User: The target is an MmcQ/YjbR family DNA-binding protein from Streptosporangiaceae, possibly just one domain: MNEDEFTRHALSLPEVEQTTAYGPWGFALKVRGKSFAFIAMDGDVAHVKATREEQAAWAAEDPAAFEPSYSAGRFGWVLVRLPRADSGDVRELLTEAWRLTAPKRLLPKLSDADL

The starting binder is a 63-residue minibinder: MSEMFKEIVEFFEKEGGSDPEKRKEFEKILKEFQKRYENAKSPEEEKKVEFEFAMNVAILLSN

Structure prediction before any mutation:
Amino acid sequence: MNEDEFTRHALSLPEVEQTTAYGPWGFALKVRGKSFAFIAMDGDVAHVKATREEQAAWAAEDPAAFEPSYSAGRFGWVLVRLPRADSGDVRELLTEAWRLTAPKRLLPKLSDADL
Amino acid sequence: MSEMFKEIVEFFEKEGGSDPEKRKEFEKILKEFQKRYENAKSPEEEKKVEFEFAMNVAILLSN
Repeated sequence: MNEDEFTRHALSLPEVEQTTAYGPWGFALKVRGKSFAFIAMDGDVAHVKATREEQAAWAAEDPAAFEPSYSAGRFGWVLVRLPRADSGDVRELLTEAWRLTAPKRLLPKLSDADL
Repeated sequence: MSEMFKEIVEFFEKEGGSDPEKRKEFEKILKEFQKRYENAKSPEEEKKVEFEFAMNVAILLSN
């Protein structure tokens, strides 16, 4: 997976916006003002919101691509090494991050974004 | 301390410095990433440490 593929999938999800509101060092992906993913300026590393159980599962399955985010690891955030990660896995992780963050009324729209 | 580290510290002070719990966490992040920066073996590693410090601060502020 690369930065363009990551960003394209995130922006395909309902009501997702990309901003630099967290400084000049990368971009945030938000739904209704809440961040569910970050991508570093160099495009190699992203951080994606998950549950602690999902974080542990991703890190165990593919530790070369997925590991707990350092400070936010106890909040369930996952560090993704984009060049090492399977594109299908990252799309799944992003979709679940959106699901965790979006207001309930938006969830029905997700079936169209799964494509 | 590198120039980028100083900029990230200033960003945190501006956006989250008044929250005692976030400040406590920020101090842990800063301490760890200063250590990683000092142990970096190349300019490329130093830059990666700096970007990761920035991303961890951004994540902290998002919670």

Where do they meet?

Advisor: The binder's first helix rests against the target's loop residues Tyr22 and Trp25. Its third helix crosses the target's Trp25, Phe38 and His47, and its second reaches the target's Tyr70 and Arg74. All structures and binding outcomes here are computed, not measured. Each step swaps binder residues in the incumbent, the best design so far.

User: Would glutamate 25 to glutamine, phenylalanine 33 to threonine, isoleucine 59 to glutamine and asparagine 63 to phenylalanine change binding?

Advisor: Yes, predicted binding is far weaker, with no reliable pose, so the incumbent stays. Losing Glu25's salt bridge to target Arg74 may hurt, as may putting polar glutamine against target Phe38 and Trp77.

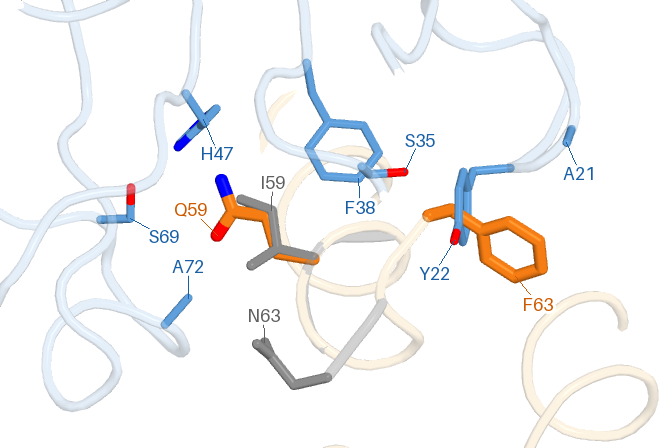
Isoleucine 59 to glutamine and asparagine 63 to phenylalanine, overlaid on the earlier pose near target Phe38 and His47, with old side chains gray, new ones orange and target residues blue. In every panel, a dashed line is a polar contact in that particular model; the discussion ignores those that don't recur across predictions.

User: Estimate whether phenylalanine 33 to tyrosine, glutamate 52 to serine and serine 62 to proline improve, impair or maintain binding.

Advisor: They likely impair it and are dropped; the predicted pose is uncertain. Serine may be too short for Glu52's hydrogen bond to target His47, and proline could distort the helix end beside target Phe38.

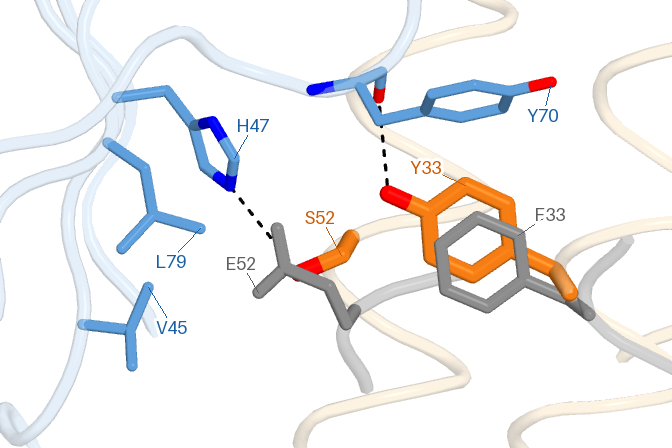
Glutamate 52 to serine and phenylalanine 33 to tyrosine, with target His47 and Tyr70.

User: Tell me whether alanine 58 to lysine and isoleucine 59 to tryptophan affect binding.

Advisor: They seem to: predicted binding improves, and both are kept. Lys58 retains alanine's contacts with target Tyr22 and Phe38, and its amine reaches the backbone of target Ala21, Gly23 and Gly26. The larger Trp59 leaves target His47 but adds Ser71 and Phe75. Either swap could be responsible.

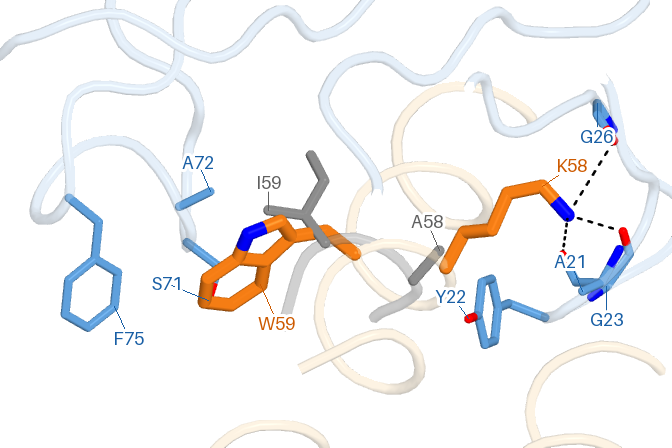
Isoleucine 59 to tryptophan and alanine 58 to lysine, with target Tyr22, Gly23 and Phe75.

User: With lysine 58 to tyrosine and tryptophan 59 to leucine, does the binder retain less affinity?

Advisor: Yes, it is predicted to retain less, so the incumbent stands. Of lysine's hydrogen bonds, Tyr58 keeps only that to target Gly23, and it leaves target Phe38. Leu59 trades target Ser71 and Phe75 for His47. Tyrosine's rigid ring may fit poorly beside the loop.

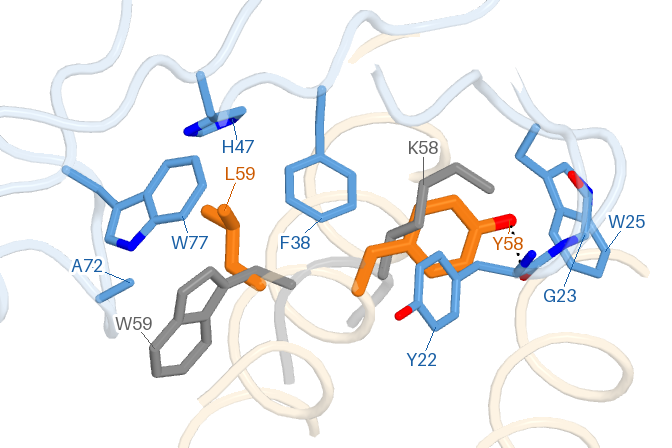
Lysine 58 to tyrosine and tryptophan 59 to leucine, with target Gly23, Phe38 and His47.

User: Would phenylalanine 33 to tyrosine, lysine 48 to glutamate and phenylalanine 51 to valine alter binding?

Advisor: Yes, modelled binding is much weaker, without a dependable pose, and none is kept. Glutamate probably repels target Asp44, Lys48's salt-bridge partner, while valine may not reach target Trp25 as Phe51 does.

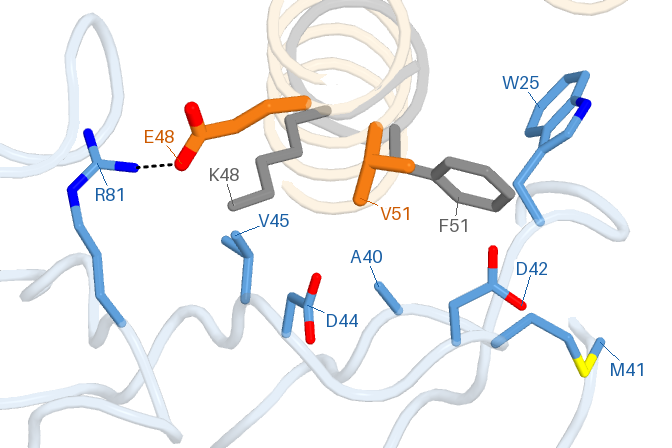
Phenylalanine 51 to valine and lysine 48 to glutamate, with target Trp25, Asp42 and Asp44.

User: Estimate the effect of glutamate 7 to aspartate, glutamate 25 to lysine, lysine 48 to alanine and glutamate 52 to asparagine.

Advisor: They likely impair binding severely and are discarded; the predicted placement is unreliable. The charges pairing with target Arg74, Asp44 and Arg81 disappear, and Lys25 could repel that Arg74.

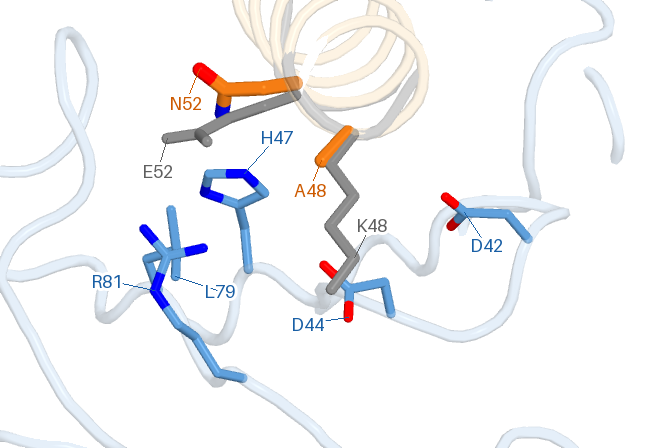
Glutamate 52 to asparagine and lysine 48 to alanine, overlaid on the earlier pose near target Asp44 and Arg81.

User: Tell me whether isoleucine 8 to valine, glutamate 32 to serine and leucine 61 to valine matter.

Advisor: They seem to: predicted binding weakens sharply, with no trustworthy pose, so the incumbent remains. The original residues touch target Trp25, Tyr70 and Tyr22, respectively. Shortening them together may loosen the fit, though no single culprit emerges.

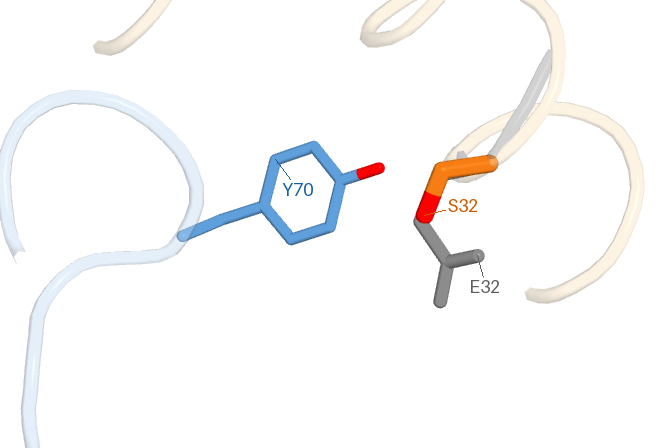
Glutamate 32 to serine, overlaid on the earlier pose beside target Tyr70.

User: Does the variant with glutamate 32 to lysine, methionine 55 to glutamine and lysine 58 to alanine retain less affinity?

Advisor: Yes, far less is predicted, its pose is doubtful, and it is set aside. Met55 lies centrally against target Trp25, Ala40 and His47, where a polar amide may be costly to bury. Alanine also cannot make Lys58's side-chain hydrogen bonds.

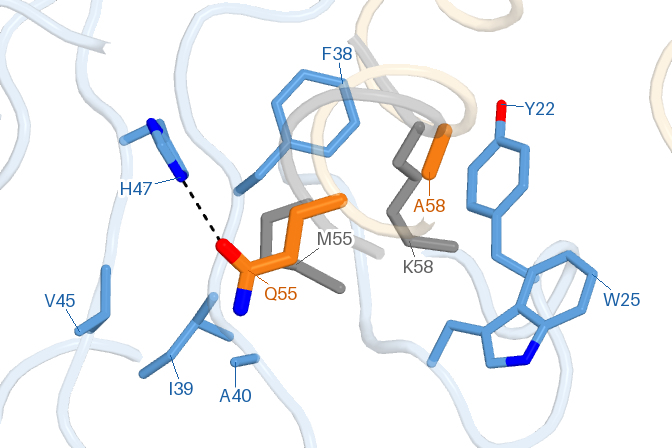
Methionine 55 to glutamine and lysine 58 to alanine, with target Trp25, Phe38 and Ala40.

User: Would isoleucine 8 to valine, phenylalanine 51 to leucine and tryptophan 59 to isoleucine make a difference?

Advisor: Yes, predicted binding is far stronger, making this the incumbent. Val8 still meets target Trp25, and Leu51 keeps phenylalanine's partners. Ile59 touches less than tryptophan, just target Phe38 and His47, while Lys48 gains a salt bridge to target Asp42. Smaller hydrophobic side chains may seat the binder better, but the contacts don't explain so large a gain.

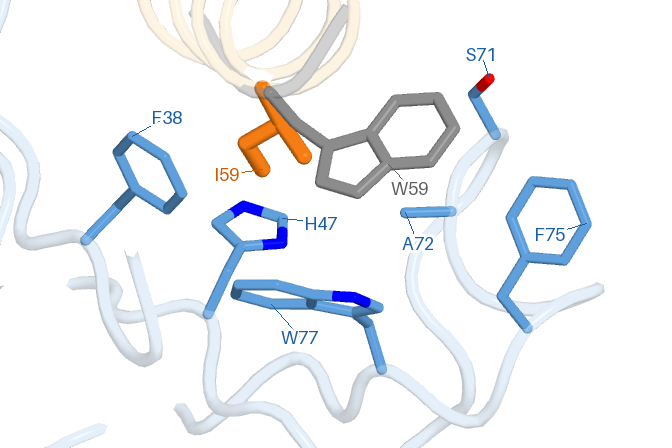
Tryptophan 59 to isoleucine, with target Phe38, His47 and Trp77.

User: Estimate how methionine 55 to lysine, lysine 58 to arginine and serine 62 to aspartate affect binding.

Advisor: They likely impair it greatly and are rejected; no convincing pose is predicted. Met55 and Ser62 both touch target Phe38, so the swaps would bring charges onto a hydrophobic surface. Arginine may also crowd the target loop that Lys58 contacts.

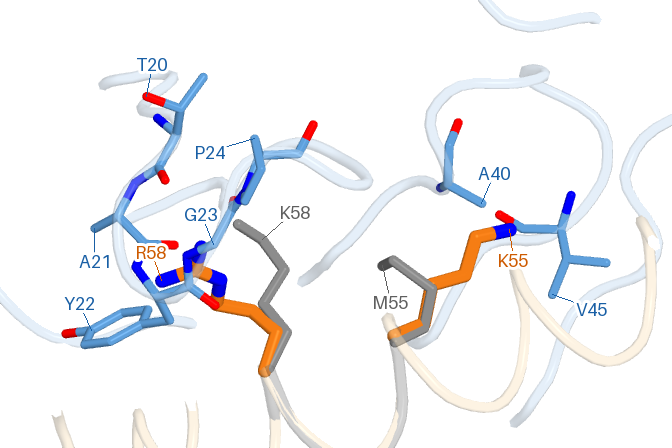
Lysine 58 to arginine and methionine 55 to lysine, overlaid on the earlier pose near target Tyr22 and Ala40.

User: Tell me whether glutamate 25 to asparagine, lysine 48 to histidine, alanine 54 to tyrosine and lysine 58 to isoleucine affect binding.

Advisor: They seem to: modelled binding falls steeply and the pose is unresolved, so nothing carries forward. Salt bridges to target Arg74, Asp42 and Asp44 probably go, and tyrosine may clash where little Ala54 meets target Trp25.

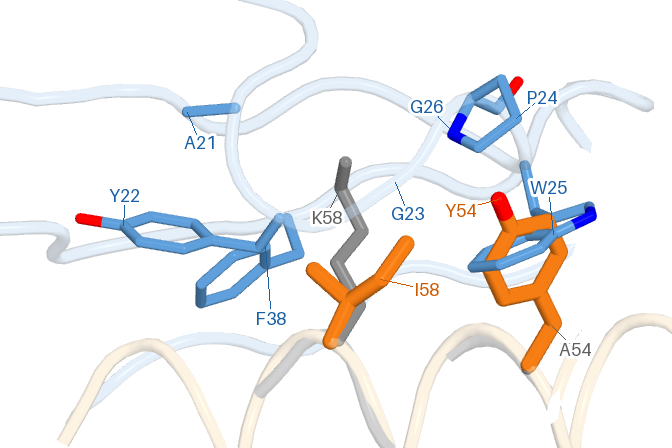
Lysine 58 to isoleucine and alanine 54 to tyrosine, overlaid on the earlier pose near target Tyr22 and Trp25.

User: Do valine 9 to threonine and asparagine 56 to aspartate leave less affinity?

Advisor: Yes, less is predicted, and the incumbent holds. Position 9 makes no lasting target contact either way. Aspartate lacks the amide donor for Asn56's hydrogen bond to target Ser71's backbone, and Glu52's bond to target His47 also goes. Either loss might contribute.

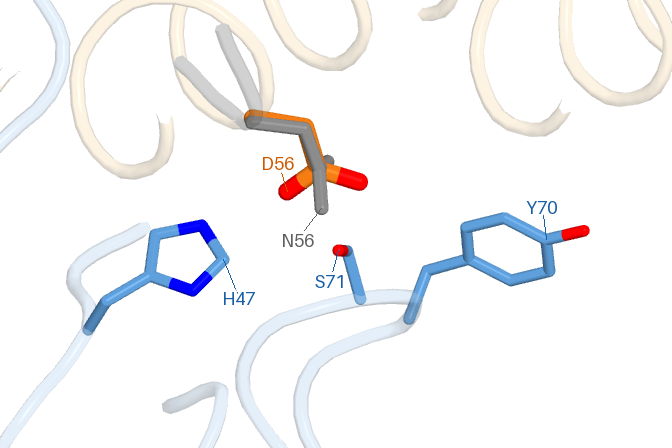
Asparagine 56 to aspartate, with target His47, Tyr70 and Ser71.

User: Would glutamate 32 to histidine, glutamate 52 to aspartate, asparagine 56 to aspartate and lysine 58 to alanine change binding?

Advisor: Yes, it is predicted to be stronger, and all are adopted. His32 stays against target Tyr70, and Ala58 against target Tyr22 and Phe38. Hydrogen bonds from positions 52, 56 and 58 vanish, so they appear dispensable here. The contacts leave the improvement unexplained.

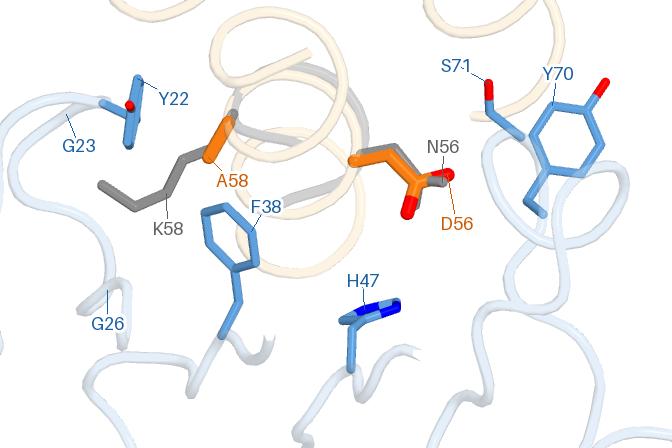
Lysine 58 to alanine and asparagine 56 to aspartate, with target Tyr22, Phe38 and Ser71.

User: Estimate what glutamate 15 to lysine, serine 18 to glycine and asparagine 39 to lysine do to binding.

Advisor: They likely maintain it, leaving the incumbent in place. In the model, none of these positions engages the target steadily; Lys15 merely grazes target Ala21.

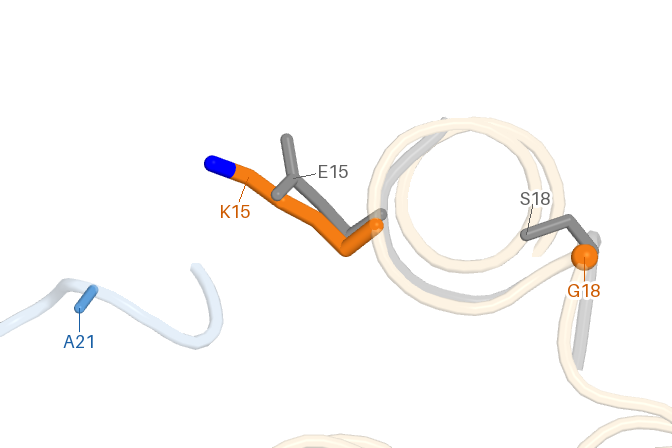
Glutamate 15 to lysine and serine 18 to glycine, with target Ala21.

User: Tell me whether phenylalanine 33 to glutamine, glutamate 38 to lysine and asparagine 63 to leucine influence binding.

Advisor: They seem to: predicted binding improves, giving a new incumbent. Gln33 gives up phenylalanine's contact with target Tyr70, and position 38 stays clear of the target. Unlike asparagine, Leu63 settles against target Phe75, a hydrophobic contact that plausibly helps.

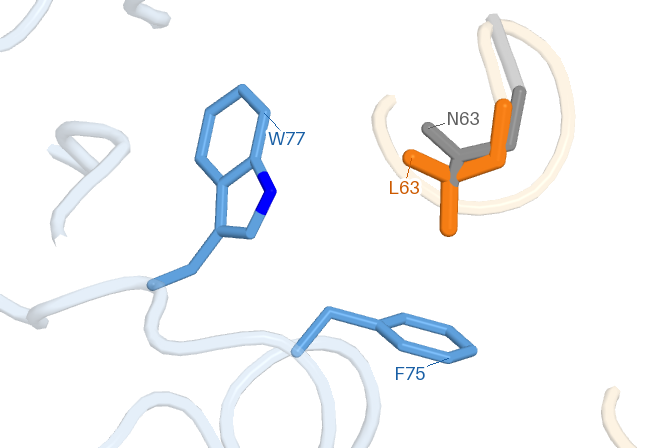
Asparagine 63 to leucine, with target Phe75 and Trp77.

User: Does the binder retain less affinity with glutamate 7 to arginine, histidine 32 to asparagine and leucine 51 to isoleucine?

Advisor: Yes, much less is predicted, so these are dropped. Positions 7 and 32 keep their partners, but Ile51 loses target Asp42, and Glu25 loses its hydrogen bond to target Ser71. Isoleucine's branching near the backbone may shift the binder, though these modest changes hardly explain the drop's size.

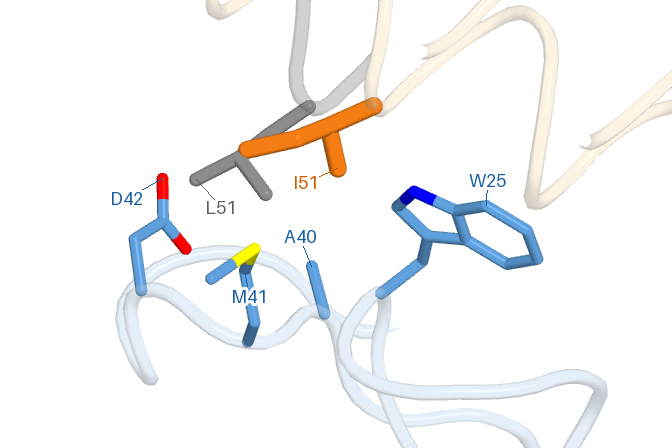
Leucine 51 to isoleucine, with target Met41 and Asp42.

User: Would methionine 4 to serine, glutamate 7 to alanine, lysine 48 to arginine and leucine 61 to isoleucine alter binding?

Advisor: No, predicted binding is essentially unchanged, and the incumbent stays. Ser4 largely withdraws from target Trp25 as Ala7 meets it, and Ile61 loses a faint contact with target Tyr22. Arg48 pairs with target Asp42 instead of Asp44, suggesting either positive side chain serves.

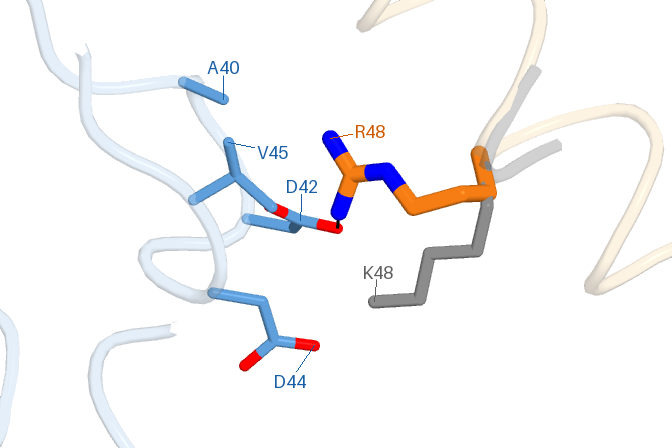
Lysine 48 to arginine, with target Asp42, Asp44 and Val45.

User: Which design is best overall, and what does this target want?

Advisor: The incumbent from the step introducing Leu63 is best, with a confidently modelled interface and far stronger predicted binding than the start: MSEMFKEVVEFFEKEGGSDPEKRKEFEKILKHQQKRYKNAKSPEEEKKVELDFAMDVAILLSL

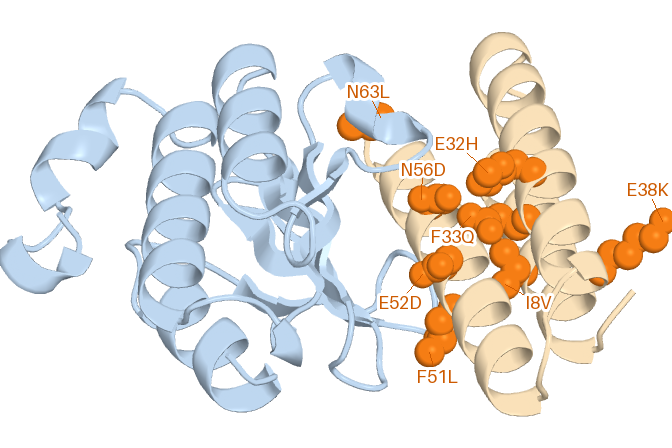
The final complex, with the target pale blue, the binder pale orange and side chains differing from the start as orange spheres.

The predictions favor moderately sized hydrophobic side chains along the binder's third helix and tip: Leu51 against target Met41, Met55 against target Trp25 and Ala40, Ile59 against target Phe38 and Trp77, and Leu63 against target Phe75. Small Ala54, Ala58 and Ser62 fit against the target's aromatic rings, although lysine also works at 58. The binder's Val8 and Phe11 cover target Trp25, and its Ile29 and His32 meet target Tyr70.

At the edges, they favor glutamate at binder position 25, facing target Arg74, and a positive residue at 48, facing target Asp42 and Asp44. They disfavor removing those charges, polar residues at 55 or 59, valine or isoleucine at 51, bulk at 54, and proline or aspartate at 62. Because swaps come in groups, each preference remains an inference.